Side-chain swaps in a nanobody against a YbaB/EbfC family protein

The target, a YbaB/EbfC family nucleoid-associated protein from Planctomycetota, had this sequence: MGQMTEEMKKRRVTGAAGGGMVEIEMNGVMETLCCRIDPKLFEQNDRELIEDLVVAAVNQAITKGKQMHTEAVREMTGGLPPPGGLQEALAKFTAADGEEEEPEGRD

The starting nanobody had this sequence: QVQLVESGGGLVQPGGRLRLSCAASGFTYPILYEQWYRQSPGTERELVAAIIEAIGYTDYGDSVKGRFTISRDNAKTTVYLEMNSLKPEDTATYYCSALDKVGEYWGRGTQVTVSS

Predicted complex (target, then binder):
Amino acid sequence: MGQMTEEMKKRRVTGAAGGGMVEIEMNGVMETLCCRIDPKLFEQNDRELIEDLVVAAVNQAITKGKQMHTEAVREMTGGLPPPGGLQEALAKFTAADGEEEEPEGRD
Amino acid sequence: QVQLVESGGGLVQPGGRLRLSCAASGFTYPILYEQWYRQSPGTERELVAAIIEAIGYTDYGDSVKGRFTISRDNAKTTVYLEMNSLKPEDTATYYCSALDKVGEYWGRGTQVTVSS
Repeated sequence: MGQMTEEMKKRRVTGAAGGGMVEIEMNGVMETLCCRIDPKLFEQNDRELIEDLVVAAVNQAITKGKQMHTEAVREMTGGLPPPGGLQEALAKFTAADGEEEEPEGRD
Repeated sequence: QVQLVESGGGLVQPGGRLRLSCAASGFTYPILYEQWYRQSPGTERELVAAIIEAIGYTDYGDSVKGRFTISRDNAKTTVYLEMNSLKPEDTATYYCSALDKVGEYWGRGTQVTVSS
């Protein structure tokens, strides 16, 4: 559990909106690490547009983060049965998510 | 229900012209950003053009700059792609997409074939 959390904190996704004019970077545990806003957005003084693009970028980052979490867990659980503590993490994986197919090696 | 409906695709000779349309409906939140993408068999999806209507911003993929123009009719909530000087490498399925603050939405695509 704690080892999987530390692995997920090392992973990165970027949510983008407006052709990349707003970018939000998150890690695999959904901590927001960075926000970049293209200076061109400030030229028109449209605060509401900037605010809405930030919201959009955050939601895109969350969507990508959920996909990355599912993929990362599948990578850690999709091979041969792992030894020791990783087997405990795999057992908790199906209880926490329930979305993906059963990990191999349960037998 | 959000819908994006592309139209205007077809078969055209090299050097020809086409105009694609993407009619948007069913959005609860304002559309912030619209794009055209294309995909040929066996390739990754490629950005063609993008528009942020509220600030008059447009952008284009390198392979189509100077030949394609994106525009928007706000009254009809419709985005257009004017395609000029078409080449065989422009052959692809063209998809429109629109983004609001909660999601990104895609049309089903329209086929453009430029026969050599």

The site combined a target strand and loop (Ala17, Gly18, Gly19 and nearby Met21), a second loop (Gln44, Asp46) and a helical surface (Leu49, Asp52, Leu53, Val55, Ala56, Asn59). The nanobody met it with all three of its binding loops, CDR1, CDR2 and CDR3. Numbering runs sequentially along each chain and follows no antibody scheme. All structures and changes in binding came from a computer model, and none was measured in the lab.

In round 1, Lys101His made the nanobody much less likely to bind, by the model. Lys101, in CDR3, had rested against target Val55 and hydrogen-bonded through its backbone to Asn59. The variant could not be placed reliably. Histidine keeps the backbone, so the loss probably involved lysine's reach or positive charge.

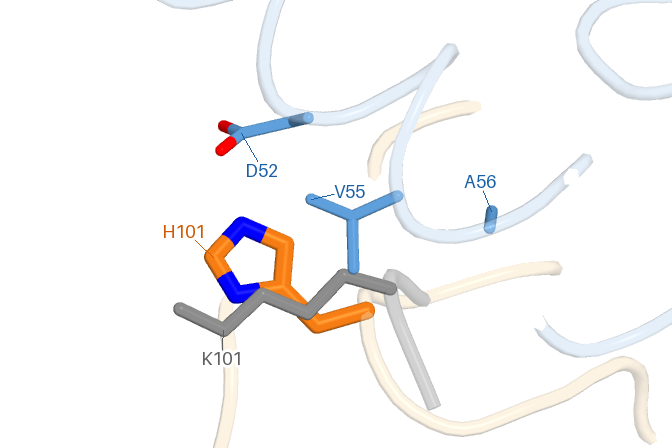
Lys101His is shown near target Asp52, Val55 and Ala56, with the old side chain gray, the new one orange and target residues blue. These views use one predicted model apiece and draw its polar contacts as dashes; a bond that most other predictions lack is treated as absent in the text.

Round 2 tried Ile55Leu/Val102Thr, and predicted binding fell sharply. Ile55, in CDR2, had lain against target Gln44 and Leu49, while Val102, in CDR3, only grazed Asn59. One swap moved a branch point and the other added a hydroxyl, but with no dependable structure, neither could be singled out.

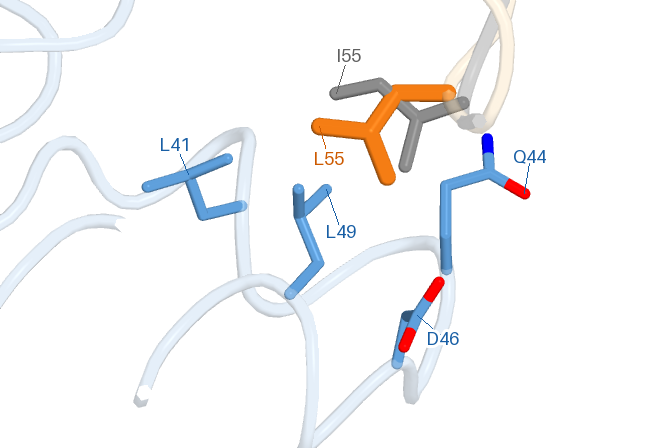
Ile55Leu is overlaid on the earlier pose, beside target Leu41, Gln44, Asp46 and Leu49.

With Leu32Val/Ala54Tyr in round 3, the model judged binding far less likely. Leu32, in CDR1, had contacted target Asp52 and Leu53, and Ala54, in CDR2, had brushed Asp46 and Leu49. The new arrangement was uncertain. Valine may have fallen short of the helix, or tyrosine may have crowded the edge of the site.

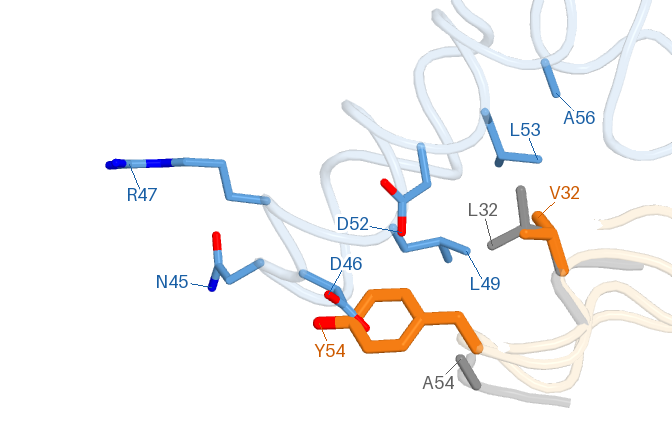
Leu32Val/Ala54Tyr is overlaid on the earlier pose, with target residues including Asp46, Leu49, Asp52 and Leu53.

Val102Arg, in round 4, lowered the modelled chance of binding. Although valine made little contact with target Asn59, its replacement left the complex poorly defined. A long, charged side chain apparently suited this peripheral position less well than a compact hydrophobic one.

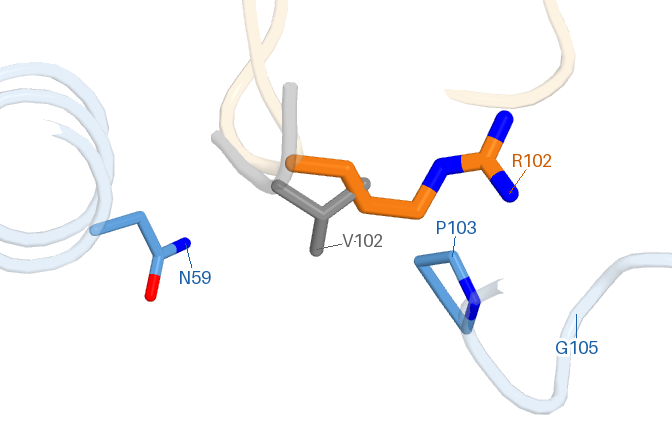
Val102Arg is shown with target Asn59, Pro103 and Gly105.

Round 5 combined Lys101Tyr/Val102Leu and was much less likely to bind, by the model. No reliable placement emerged to show what became of the contacts with target Val55 and Asn59. The result echoed the earlier loss of lysine, though leucine could have contributed.

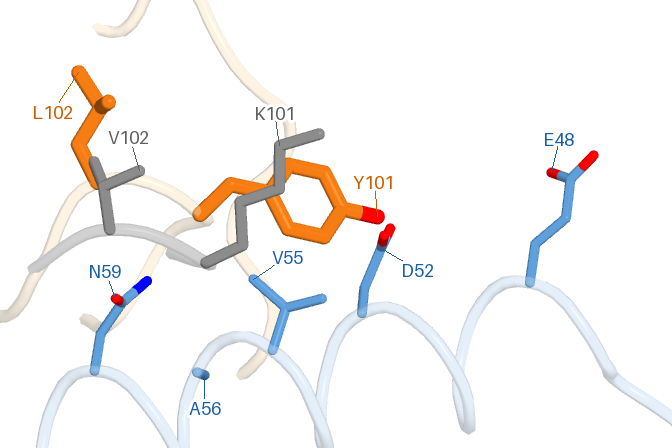
Lys101Tyr/Val102Leu is overlaid on the earlier pose, near target Glu48, Asp52, Val55, Ala56 and Asn59.

Lys101Ser, in round 6, also cut the predicted likelihood of binding steeply. Serine is too short to mimic lysine's contact with target Val55, and the model found no convincing fit. Since a small side chain fared as poorly as the rings, crowding alone seemed an unlikely explanation.

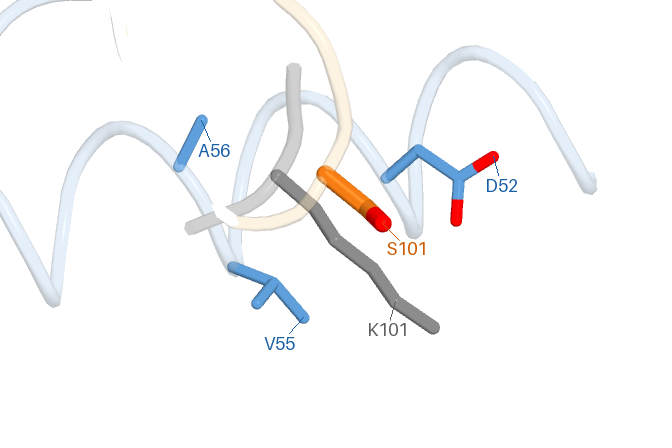
Lys101Ser is shown beside target Asp52, Val55 and Ala56.

In round 7, Asp100Phe made binding far less likely in the model. Asp100, in CDR3, had only skimmed target Ala56, so its contacts did not explain a loss that left the pose unresolved. The aspartate may have helped shape its own loop.

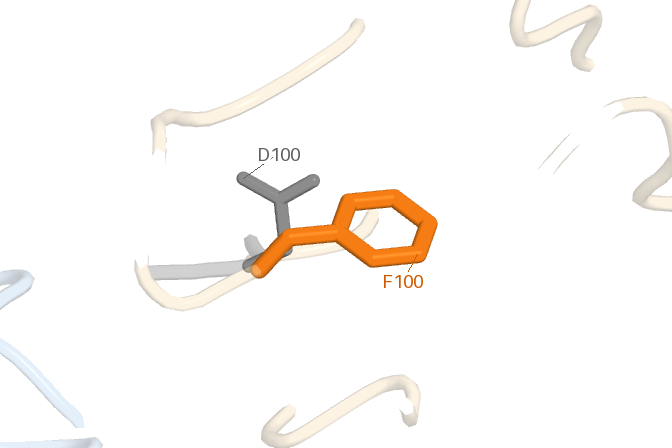
Asp100Phe is shown with no target residue close enough to draw.

Round 8 introduced Val102Gln/Gly103Ser, which the model rated less likely to bind. These CDR3 residues had made light contact with target Asn59 and Gln60, respectively. Both replacements could form side-chain hydrogen bonds, but no trustworthy structure showed any. Added polarity or the loss of glycine's flexibility might have been responsible.

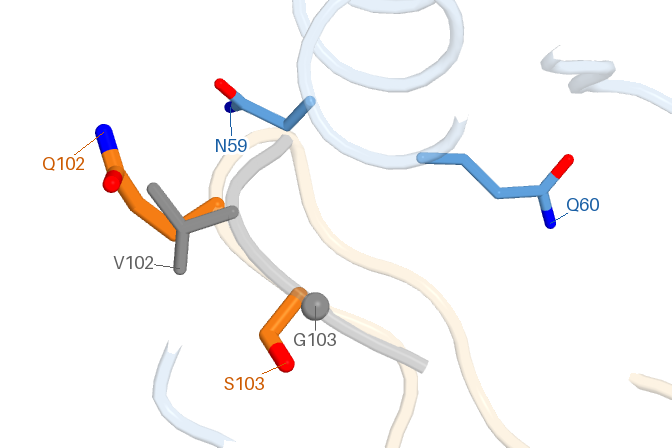
Val102Gln/Gly103Ser is shown with target Asn59 and Gln60.

For Ile55Pro/Glu104Asp in round 9, the computed prospect of binding dropped a long way, and the placement was again uncertain. Proline restricts the backbone and could have disturbed CDR2 where it met target Gln44 and Leu49. Glu104, in CDR3, had scarcely reached Gln60, but the effect of shortening it could not be separated.

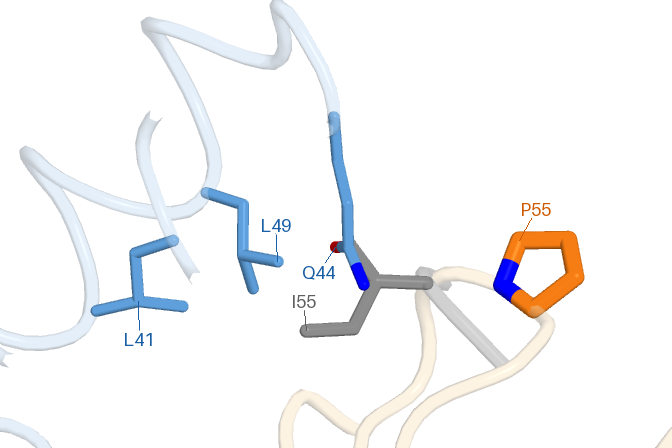
Ile55Pro is shown near target Leu41, Gln44 and Leu49.

Round 10 tested Tyr33Gln/Asp100Tyr, and binding became much less likely by the model, with no settled pose. Tyr33, in CDR1, had covered target Gly18 and Gly19 and hydrogen-bonded to the Gly19 backbone. Glutamine lacks that flat ring, but an aromatic residue at position 100 had already been costly alone, so either swap could account for the loss.

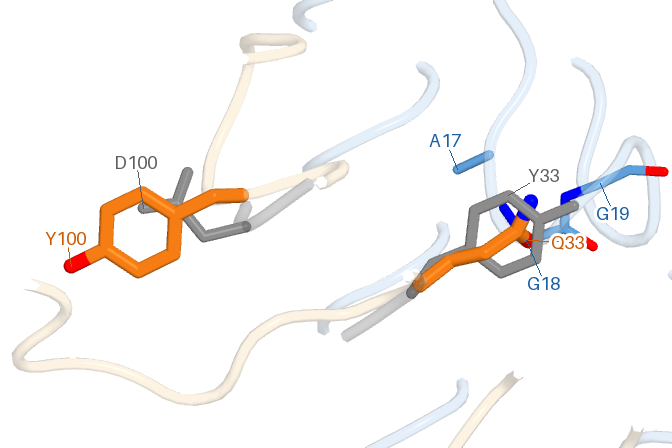
Tyr33Gln/Asp100Tyr is overlaid on the earlier pose, by target Ala17, Gly18 and Gly19.

Ile55Val, in round 11, left the nanobody less likely to bind, by the model, and without a clear placement. The swap removed just one carbon from the side chain touching target Gln44 and Leu49. Together with the leucine and proline variants, this suggested that isoleucine's length and shape both mattered. The starting design was still the running best.

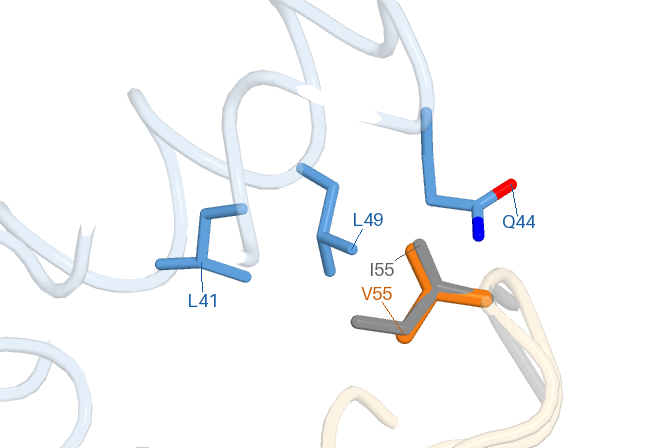
Ile55Val is shown beside target Leu41, Gln44 and Leu49.

In round 12, Tyr33Phe/Val102Ile made binding more likely by the model and became the running best. Phe33 kept the ring against target Gly18 and Gly19 while giving up the hydrogen bond, which was evidently dispensable. Glycines leave their backbone exposed, offering a good surface for a flat ring. Ile102, like valine, only grazed Asn59. The contacts did not reveal which swap brought the gain.

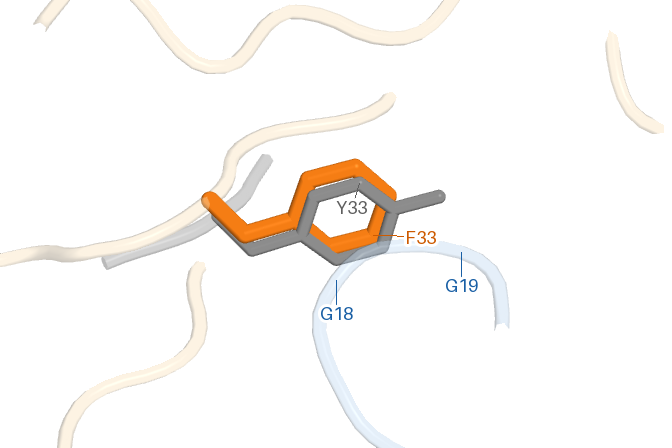
Tyr33Phe is shown with target Gly18 and Gly19.

Round 13 added Phe33Thr/Leu99Ile, and the predicted likelihood of binding declined. Thr33 still touched target Gly18 but lost Gly19. In CDR3, Leu99 had sat against Ala17 and Ala56, whereas Ile99 kept only a faint contact with Ala56. Both new side chains branch close to the backbone and covered less of the site, a plausible cause of the decline.

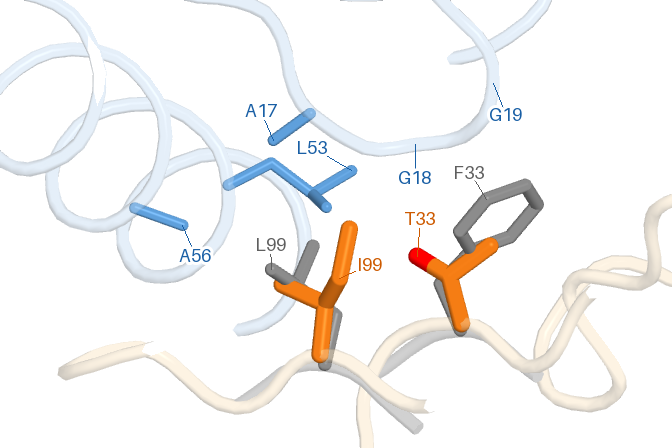
Phe33Thr/Leu99Ile is shown with target Ala17, Gly18, Gly19, Leu53 and Ala56.

Lys101Pro, in round 14, was far less likely to bind, by the model, and could not be positioned with confidence. In the running best, Lys101 lay against target Asp52 as well as Val55 and kept its backbone hydrogen bond to Asn59. Proline lacks a backbone NH and, like the other replacements here, a long, positively charged chain to lay beside the acidic Asp52.

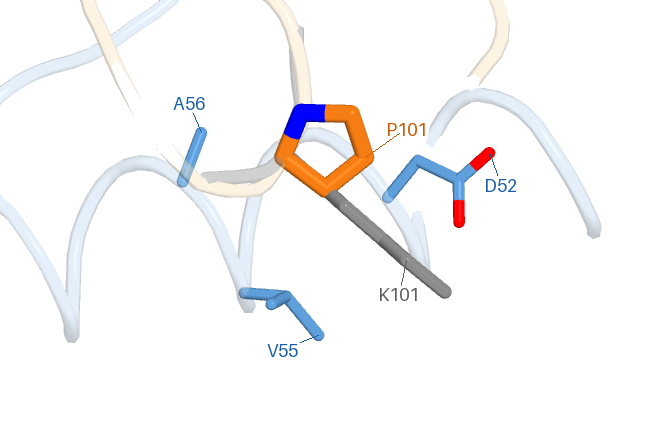
Lys101Pro is overlaid on the earlier pose, near target Asp52, Val55 and Ala56.

With Pro30Lys/Glu34Asp in round 15, the modelled chance of binding rose, and both swaps were carried forward. Neither CDR1 position touched the target consistently before or after, so the contacts offered no explanation. An indirect effect on the loop bearing Leu32 and Phe33 was possible.

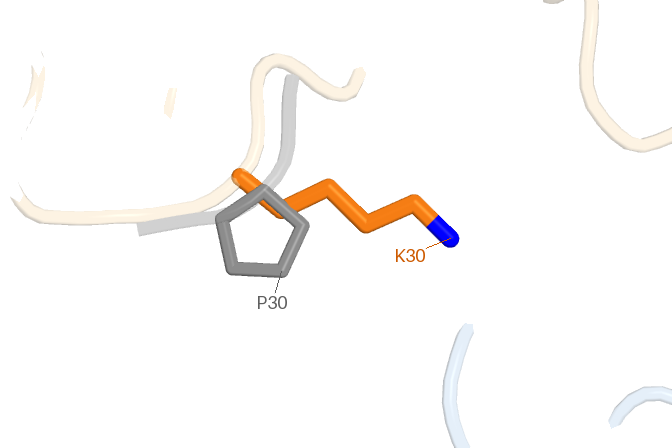
Pro30Lys is shown with no target residue near enough to draw.

Round 16 made the single swap Leu99Glu, which the model found more likely to bind, giving a new running best. Glu99 kept leucine's contact with target Ala17, gave up Ala56 and gained a hydrogen bond to the Gly18 backbone. A carboxylate can accept a bond from an exposed backbone NH, and this anchor probably outweighed the lost hydrophobic contact.

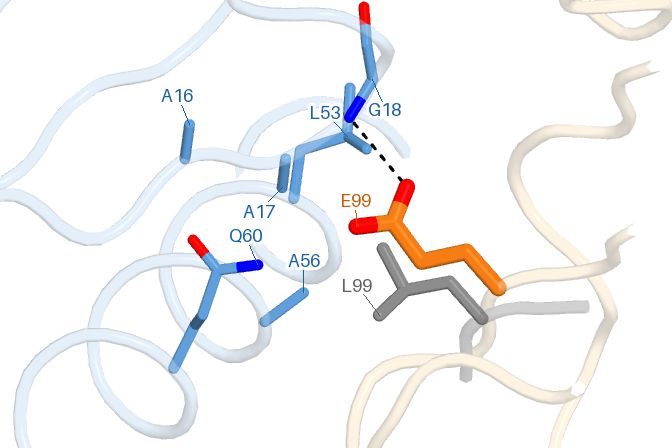
Leu99Glu is shown among target Ala16, Ala17, Gly18, Leu53, Ala56 and Gln60.

In round 17, Phe33Tyr/Glu99Leu restored two starting residues and made binding much less likely, by the model. Tyr33 regained its hydrogen bond to target Gly19, and the nanobody's Ile55 picked up target Met21. Leu99, however, contacted only Ala56, losing Ala17 and the bond to Gly18. The added contacts did not rescue the design, and the share of each swap in the loss was unclear.

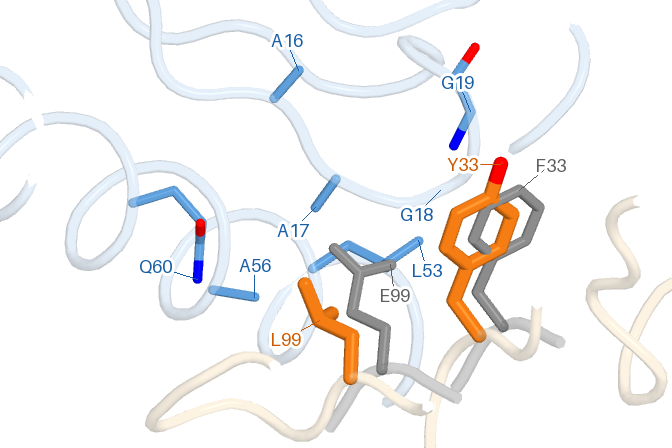
Phe33Tyr/Glu99Leu is shown with target residues including Ala17, Gly18, Gly19 and Ala56.

Ala54Gly/Glu99Leu, in round 18, reduced the predicted chance of binding. Gly54 lost alanine's light contacts with target Asp46 and Leu49. Leu99 lay against Ala17 and Ala56 but could not make the bond to Gly18. The outcome agreed with the preference for glutamate in round 16, though glycine may have contributed.

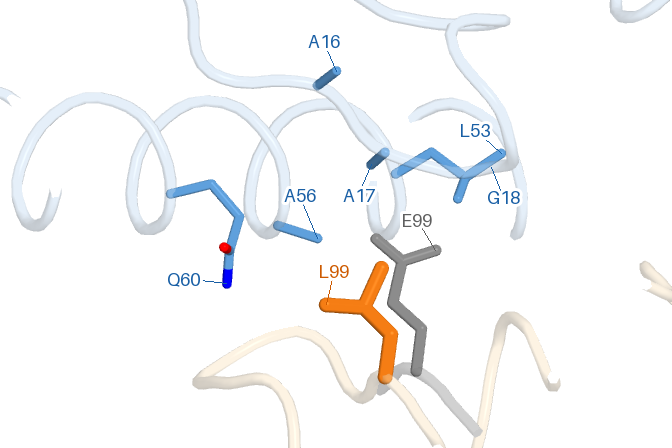
Glu99Leu is shown near target Ala16, Ala17, Gly18, Leu53, Ala56 and Gln60.

The best design overall came from round 16 and carried Pro30Lys/Tyr33Phe/Glu34Asp/Leu99Glu/Val102Ile. By the model, it was far more likely to bind than the starting nanobody, although its interface was predicted with only moderate confidence.

Its sequence was: QVQLVESGGGLVQPGGRLRLSCAASGFTYKILFDQWYRQSPGTERELVAAIIEAIGYTDYGDSVKGRFTISRDNAKTTVYLEMNSLKPEDTATYYCSAEDKIGEYWGRGTQVTVSS

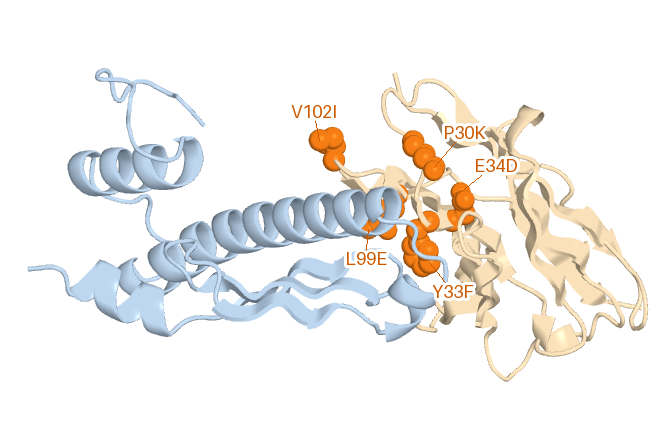
The whole final complex is shown with the target pale blue, the nanobody pale orange and side chains that differ from the start as orange spheres.

For this target, the predictions favored a hydrophobic patch flanked by two charged residues. In the patch, the nanobody's Leu32 met target Leu49, Asp52 and Leu53, and its Phe33 ring covered Gly18 and Gly19. Nanobody Ile55 fitted against target Gln44 and Leu49. Its Ile52 and Tyr57, never varied, both contacted target Met21, with Ile52 also reaching Gly18 and Leu49. In CDR3, the model preferred glutamate at 99, bonded to the target's Gly18 backbone, and lysine at 101, resting on target Val55 with a backbone bond to Asn59.

The predictions argued against replacing the nanobody's Lys101 or Ile55, and against an aromatic residue at 100 or arginine at 102. Smaller side chains at 32 and 33 also appeared unfavorable, although these were tested only in pairs. Lys30/Asp34 and Phe33/Ile102 were each favored as a pair, with no separate credit established for their members.